Designing a nanobody against a Fluviicola DUF1573 protein

Target, the DUF1573 domain-containing protein from Fluviicola: MKRILFLGLALSLLSACGSDSPSEVVGYKTTMKIQPVYNAGKVARGEVIQANFVVENTGEYPLVLSDVTPSCSCTISDWSKDPIPPGEKGFVKANVNTEALSAGLVTKGVTILSNTTPARTKVVIQATVIK

Starting nanobody, numbered sequentially rather than by an antibody scheme: QLQLVESGGGLVQAGGSMRLSCAASGTIDIDIMGWHRQAPGKQRELVARIYEEYPQYDDSVKGRFTISRDNTKNTVYLQMNSLKVEDTAVYYCAAGSFGGPLDDDDDTYWGQGTQVTVSS

Computed backbone of the complex, before any changes:
Amino acid sequence: MKRILFLGLALSLLSACGSDSPSEVVGYKTTMKIQPVYNAGKVARGEVIQANFVVENTGEYPLVLSDVTPSCSCTISDWSKDPIPPGEKGFVKANVNTEALSAGLVTKGVTILSNTTPARTKVVIQATVIK
Amino acid sequence: QLQLVESGGGLVQAGGSMRLSCAASGTIDIDIMGWHRQAPGKQRELVARIYEEYPQYDDSVKGRFTISRDNTKNTVYLQMNSLKVEDTAVYYCAAGSFGGPLDDDDDTYWGQGTQVTVSS
């Protein structure tokens, strides 16, 4: 009986589109606490900096990280995909490969998109690359 | 586009002080501002950089120079104390934004430079 499959599919699509999606939670705002700078100190050229940013939800609604965008020399290795409940902590992890970087001071940016005001939170990885 | 206008350079005796200013105007967000310098016959080198209230300094100026920023005016300052003859250079304001790849060489806007001369 294939008639039941069509009805069930239509109901599922309507329910998924009309309720409780992460995009509909965007209308409810919360606040985030995050250390804006990860300081790796002195690193030898060729080392990979492994930065971890702890993300705390300091507001009253679930915190949703919808995107995390690195600079071109920075790779996002992982971040919290599930909503972070009020008072709970999540993470953003990023790697910086220093092999192609010049010696000296380095600053690399990570932008976090979330249901906060402003929606974009910027953090940096700082290091000194030595030869 | 972003325009950077430096001011405050000039001649100063060794041991003296000088303050540089750089105002940014334009339509893009500015995340990082800083100062580079180029001494005669040398490559341009980073002196100091600031993100929000978090500065970085080259070791040669640490403890003598202080970078600060007024984000409401998109203006960066460099307070230079205990100046040495080797601080003589053209000082360039630099600014960058997070909007794509953050690379100091490729995504950095530069001022025209201001001469700082430290006499003995």

Every structure and every statement about binding here comes from computation, not experiment.

1. What happens when the binder's CDR2 takes p.Arg49Asn and p.Tyr51Asp? Prediction: affinity is far lower. In the parent, here the starting design, Arg49 hydrogen-bonds to target Thr107, while Tyr51 lies against target Val124 and hydrogen-bonds to the backbone of target Lys122. The variant has no reliable pose, but its shorter side chains probably cannot fill the same space.

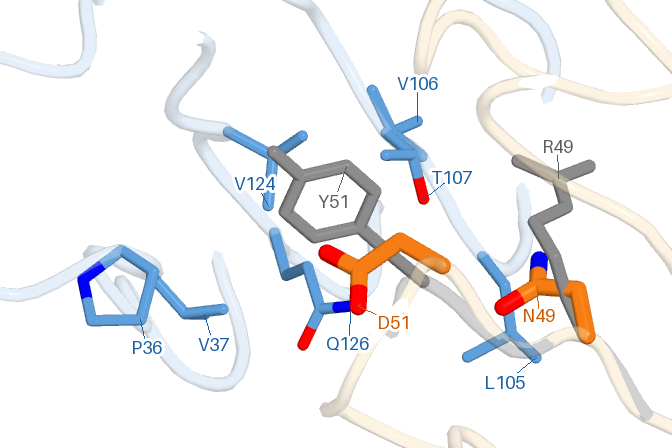
Mutations p.Tyr51Asp and p.Arg49Asn, overlaid on the parent's pose near target Thr107 and Val124, with old side chains gray, new ones orange and target residues blue. Each close-up shows one of several predicted models, with close polar atoms joined by dashes; the description keeps to bonds found in a majority of the models.

2. How does the binder fare with p.Tyr57Arg in CDR2 and p.Phe98Tyr in CDR3? Prediction: it ranks worse. Tyr57 only grazes target Leu105, whereas Phe98 rests on target Gly109, Lys122 and Val124. An added hydroxyl may suit that largely nonpolar contact poorly, though the variant's placement is too uncertain to tell.

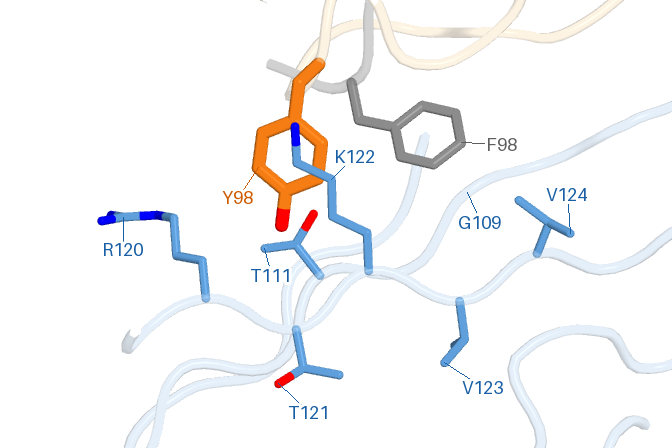
Mutation p.Phe98Tyr on the parent's pose, beside target Gly109, Lys122 and Val124.

3. What follows from p.Tyr51Ile with p.Tyr57Asp? Prediction: this pair ranks far worse, with no dependable binding mode. Isoleucine is hydrophobic but lacks the flat ring that Tyr51 presents to target Val124. That may matter more than changing the peripheral Tyr57, although the round does not separate them.

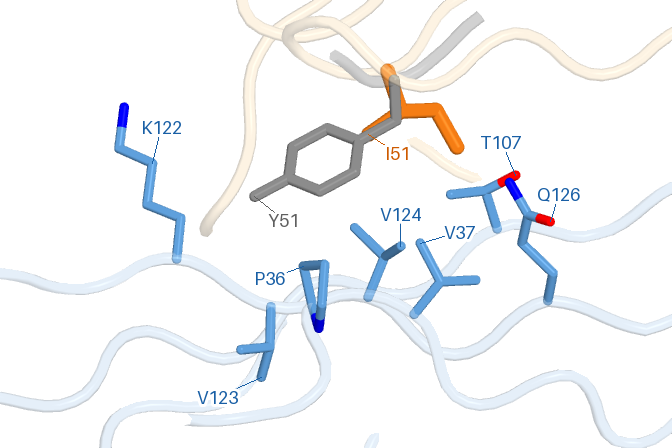
Mutation p.Tyr51Ile among target Pro36, Val37 and Val124.

4. Where do p.Tyr51Glu and p.Phe98Leu leave the design? Prediction: affinity is much lower, and the start remains the parent. Both binder rings that touch target Val124 are removed, and a carboxylate is plausibly costly beside that nonpolar residue. Without a trustworthy pose, the new contacts are unknown.

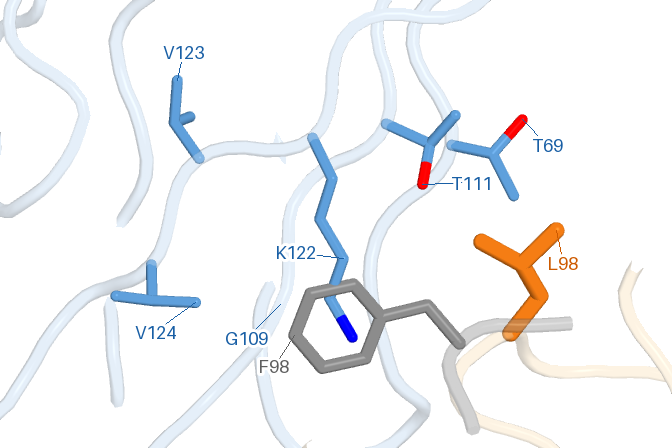
Mutation p.Phe98Leu near target Gly109, Lys122 and Val124.

5. What about p.Ile32Ser in CDR1 and p.Asp103Trp in CDR3? Prediction: the variant ranks worse. In the parent, Ile32 leans on target Thr107 and Asp103 just reaches target Lys108. Losing either a hydrophobic contact or a negative charge near lysine could be responsible, but no clear pose emerges to show which.

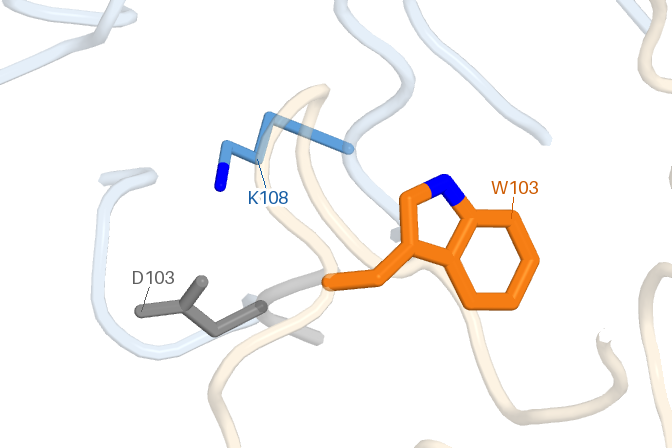
Mutation p.Asp103Trp on the parent's pose, near target Lys108.

6. How do p.Glu52Gln, p.Phe98Leu and p.Gly99Asp act together? Prediction: affinity is higher, and all three are carried forward. Leu98 keeps the ring's contacts with target Gly109, Lys122 and Val124, though its backbone no longer hydrogen-bonds to that lysine. Where Gly99 had no lasting contact, Asp99 forms a salt bridge with target Lys122. Gln52 newly brushes target Pro36 and Lys122. The added charge pair is a plausible source of the gain, but it is not tested alone.

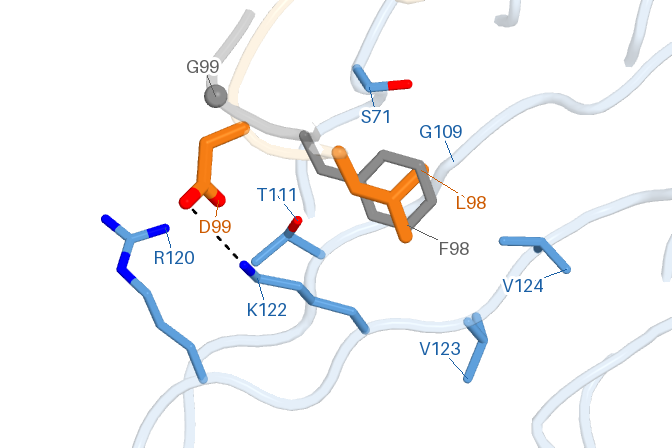
Mutations p.Phe98Leu and p.Gly99Asp beside target Gly109, Arg120 and Lys122.

7. What is the effect of p.Tyr51Phe with p.Pro101Gly? Prediction: the design ranks better and becomes the parent. Phe51 gives up the hydrogen bond to the target backbone, yet its packing now spans target Pro36, Val37, Lys122, Val123 and Val124. This suggests that the site values the ring more than the hydroxyl. Gly101 loses proline's faint touch on target Cys72, so contacts reveal no benefit from that mutation.

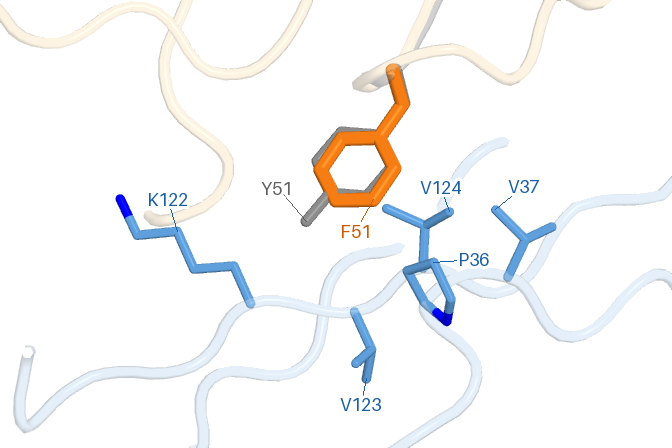
Mutation p.Tyr51Phe among target Pro36, Val37, Lys122, Val123 and Val124.

8. What do p.Asp31Lys and p.Tyr57Arg do? Prediction: affinity is far lower. Asp31 forms a salt bridge with target Lys122, while Lys31 hardly meets it, consistent with repulsion between like charges. Arg57, like the tyrosine, only skims target Leu105. Elsewhere, binder Leu98 leaves target Gly109 and Val124, and binder Asp99 loses a salt bridge to target Arg120.

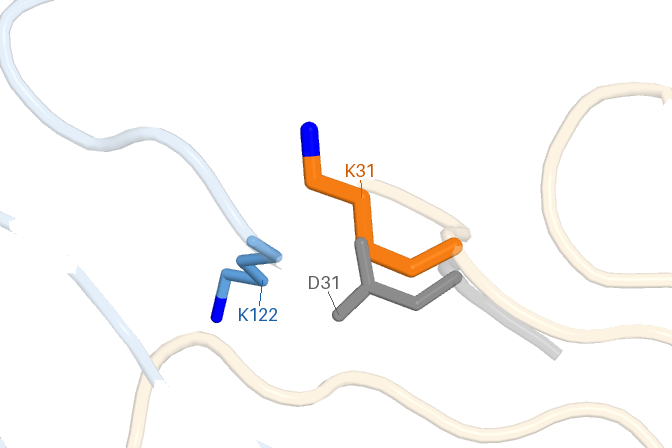
Mutation p.Asp31Lys next to target Lys122.

9. How does CDR3 respond to p.Gly96Val and p.Asp104Pro? Prediction: the variant ranks better, and both mutations join the parent. Asp104 had only a glancing contact with target Cys72, but Pro104 settles against target Thr107 and Lys108. Binder Gly101 gains a backbone-to-backbone hydrogen bond with target Cys72, and binder Asp105 a salt bridge with target Lys108, although Leu98 slips off target Val124. Proline may stiffen the loop in a useful shape. Val96, like the glycine, makes no persistent target contact, so any contribution is presumably indirect.

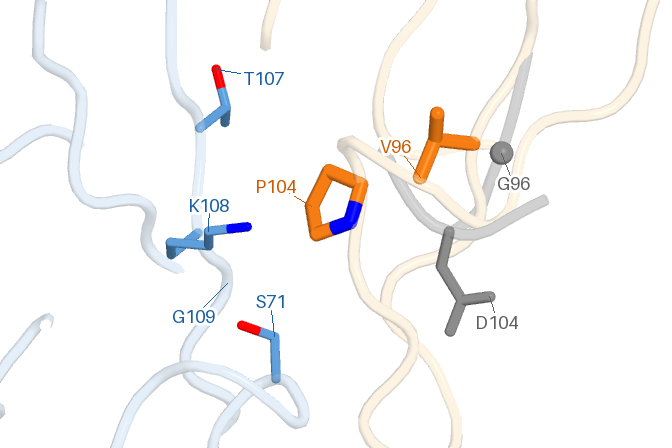
Mutations p.Asp104Pro and p.Gly96Val near target Thr107 and Lys108, with the old binder overlaid on the new pose.

10. What comes of p.Leu98Phe, p.Asp99Ser and p.Pro104Asp? Prediction: affinity is lower. Phe98 regains target Val124, but Ser99 cannot keep the salt bridge to target Lys122, and Asp104 abandons target Thr107 and Lys108. Hydrogen bonds from binder Gly101 and Asp103 to target Cys72 and Ser73 also disappear. These losses seem to outweigh the recovered packing.

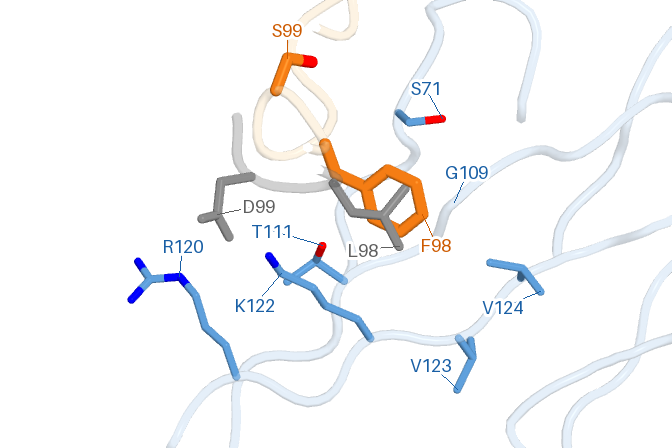
Mutations p.Leu98Phe and p.Asp99Ser beside target Gly109, Lys122 and Val124.

11. Where does the pairing of p.Gly101Tyr and p.Pro104Arg land? Prediction: it ranks far worse. Tyr101 presses against target Cys72 in place of glycine's backbone hydrogen bond, and Arg104 keeps none of proline's packing. The loop may depend on the backbone shapes of glycine and proline, and arginine may be unwelcome near target Lys108.

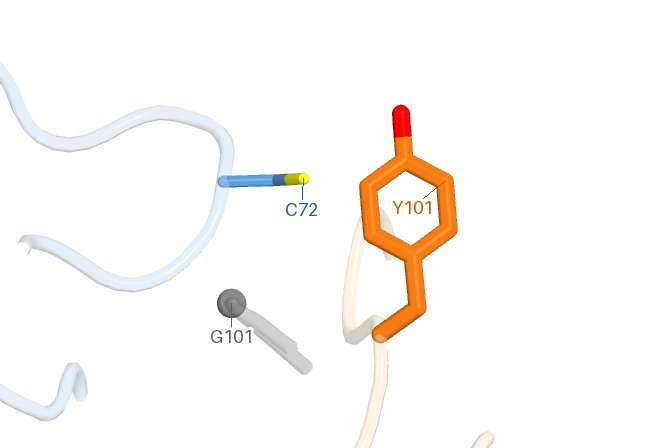
Mutation p.Gly101Tyr at target Cys72, with the parent overlaid on the new pose.

12. What changes with p.Ile32Met and p.Phe51Ile? Prediction: affinity is much lower. Met32 firms up a marginal contact with target Val124, but Ile51 retains only target Pro36 from the broad patch under Phe51. Binder Arg49, Gln52 and Gln56 lose packing too. As in round 3, hydrophobicity alone appears unable to replace the ring.

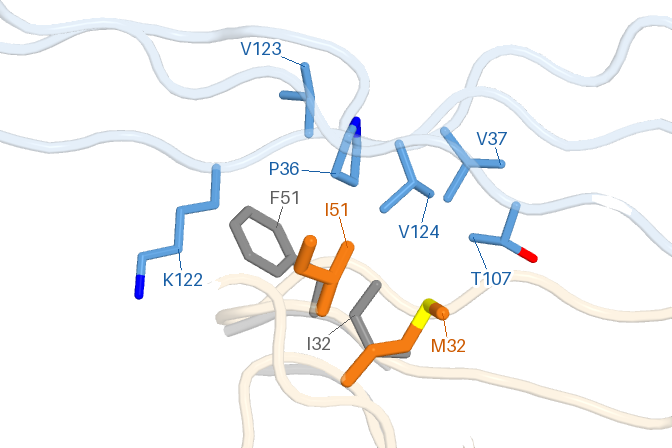
Mutations p.Phe51Ile and p.Ile32Met near target Pro36 and Val124, with the parent overlaid on the new pose.

13. How do p.Leu98Phe and p.Pro104Asp fare with Asp99 left in place? Prediction: this version also ranks worse. Phe98 again adds target Val124, while Asp104 trades target Thr107 and Lys108 for a light touch on target Cys72. Several CDR2 packing contacts lapse as well. The setback in round 10 therefore does not require the loss of Asp99.

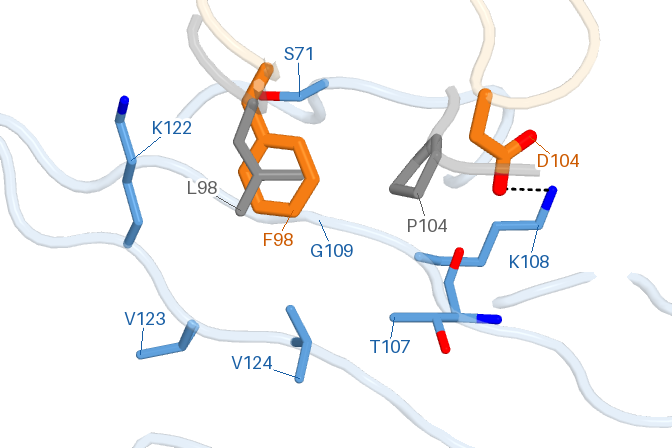
Mutations p.Leu98Phe and p.Pro104Asp near target Thr107, Lys108 and Val124.

14. What results from p.Asp31Ser with p.Asp103Ser? Prediction: affinity is far lower. Ser31 still hydrogen-bonds to target Lys122, but without a charge pair. The parent's Asp103 hydrogen-bonds to target Ser73 and forms a salt bridge with target Lys108, and Ser103 holds neither. Small neutral side chains seem poor substitutes for carboxylates facing these lysines.

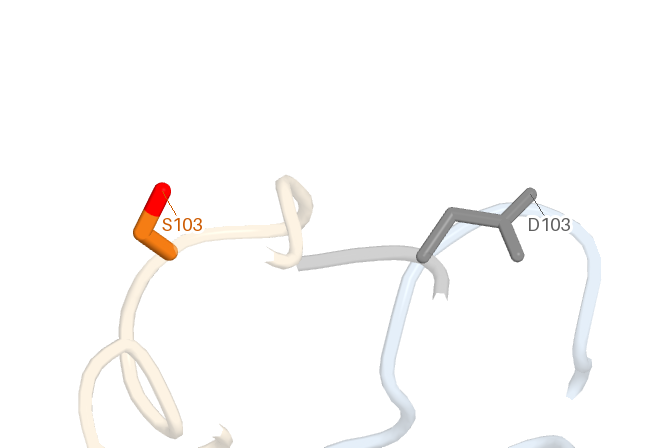
Mutation p.Asp103Ser, with the parent overlaid on the new pose and no target residue near enough to draw.

15. How does the binder take p.Asp29Asn, p.Gly101Asp and p.Asp103Thr? Prediction: it ranks far worse. Position 29 stays at the fringe of target Lys122. Asp101 loses the backbone bond to target Cys72, Thr103 merely grazes target Ser71, and binder Pro104 lifts off target Thr107 and Lys108. An acid at 101 apparently cannot stand in for one at 103.

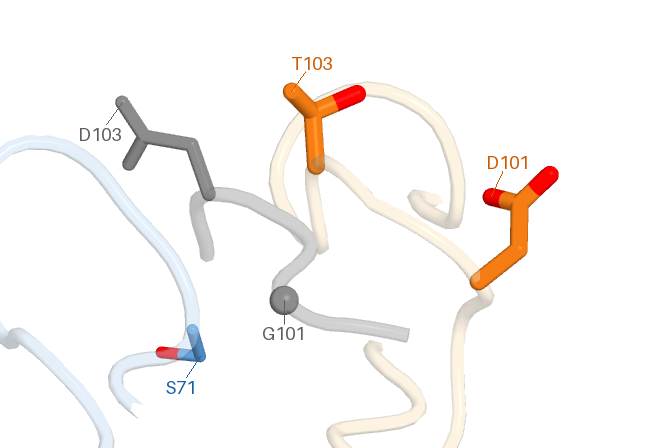
Mutations p.Asp103Thr and p.Gly101Asp near target Ser71, with the parent overlaid on the new pose.

16. What do p.Tyr54Val, p.Asp99Pro and p.Asp103Tyr bring? Prediction: much lower affinity. The smaller Val54 keeps target Val37 but loses Pro36. Pro99 and Tyr103 make only faint contacts in place of the salt bridges to target Lys122 and Lys108. With three contact sites disturbed at once, no single mutation can take the blame.

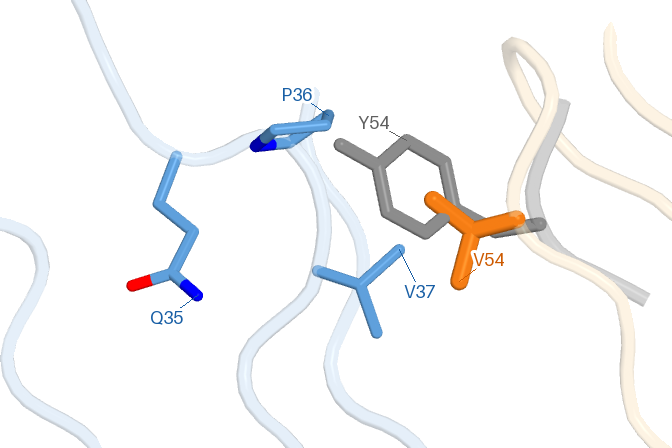
Mutation p.Tyr54Val beside target Gln35, Pro36 and Val37.

17. What is the outcome of p.Tyr54His with p.Leu98Val? Prediction: the variant ranks far worse. His54 keeps target Pro36 but loses Val37, and Val98 touches target Lys108 and Gly109 instead of Gly109 and Lys122. The binder shifts, taking its Leu46 off target Leu105 and its Phe51 off target Val37. The smaller side chains may be unable to support the parent's orientation.

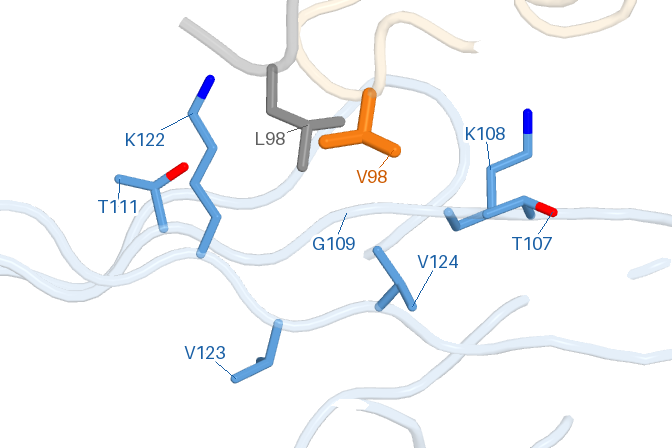
Mutation p.Leu98Val among target Lys108, Gly109 and Lys122.

The best design is the parent established in round 9, which ranks far better than the start. It carries p.Tyr51Phe, p.Glu52Gln, p.Gly96Val, p.Phe98Leu, p.Gly99Asp, p.Pro101Gly and p.Asp104Pro.

Its sequence: QLQLVESGGGLVQAGGSMRLSCAASGTIDIDIMGWHRQAPGKQRELVARIFQEYPQYDDSVKGRFTISRDNTKNTVYLQMNSLKVEDTAVYYCAAVSLDGGLDPDDDTYWGQGTQVTVSS

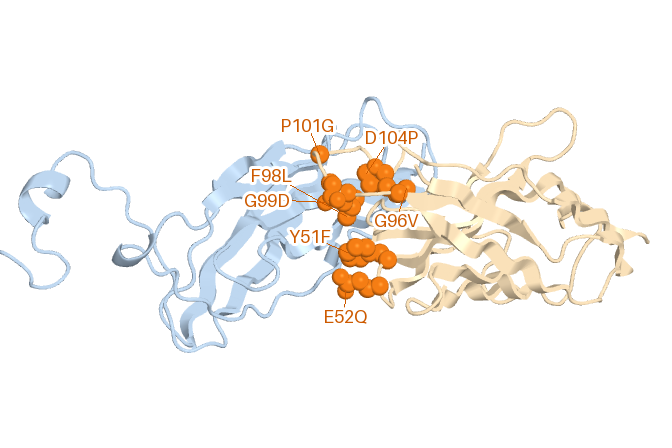
The final complex, with the target pale blue, the binder pale orange and side chains that differ from the start as orange spheres.

The predictions favor a binder that covers this target's nonpolar patch with rings and meets its lysines with acids. In CDR2, that means Phe51 over target Pro36, Val37 and Val124, with Tyr54 alongside. Binder Arg49 and Gln56 supply hydrogen bonds to target Thr107, and framework Leu46 covers target Leu105. Among the binder's acids, Asp31 and Asp99 pair with target Lys122, Asp103 and Asp105 with target Lys108, and Asp59 with target Lys42. The favored CDR3 also has leucine at 98, glycine at 101 for a backbone bond to target Cys72, and proline at 104 against target Thr107 and Lys108.

Because the mutations come in groups, the cautions for single positions are inferences. The predictions disfavor a nonaromatic residue at binder position 51, smaller side chains at 54, loss of the acid at 31 or 103, and replacement of Gly101 or Pro104.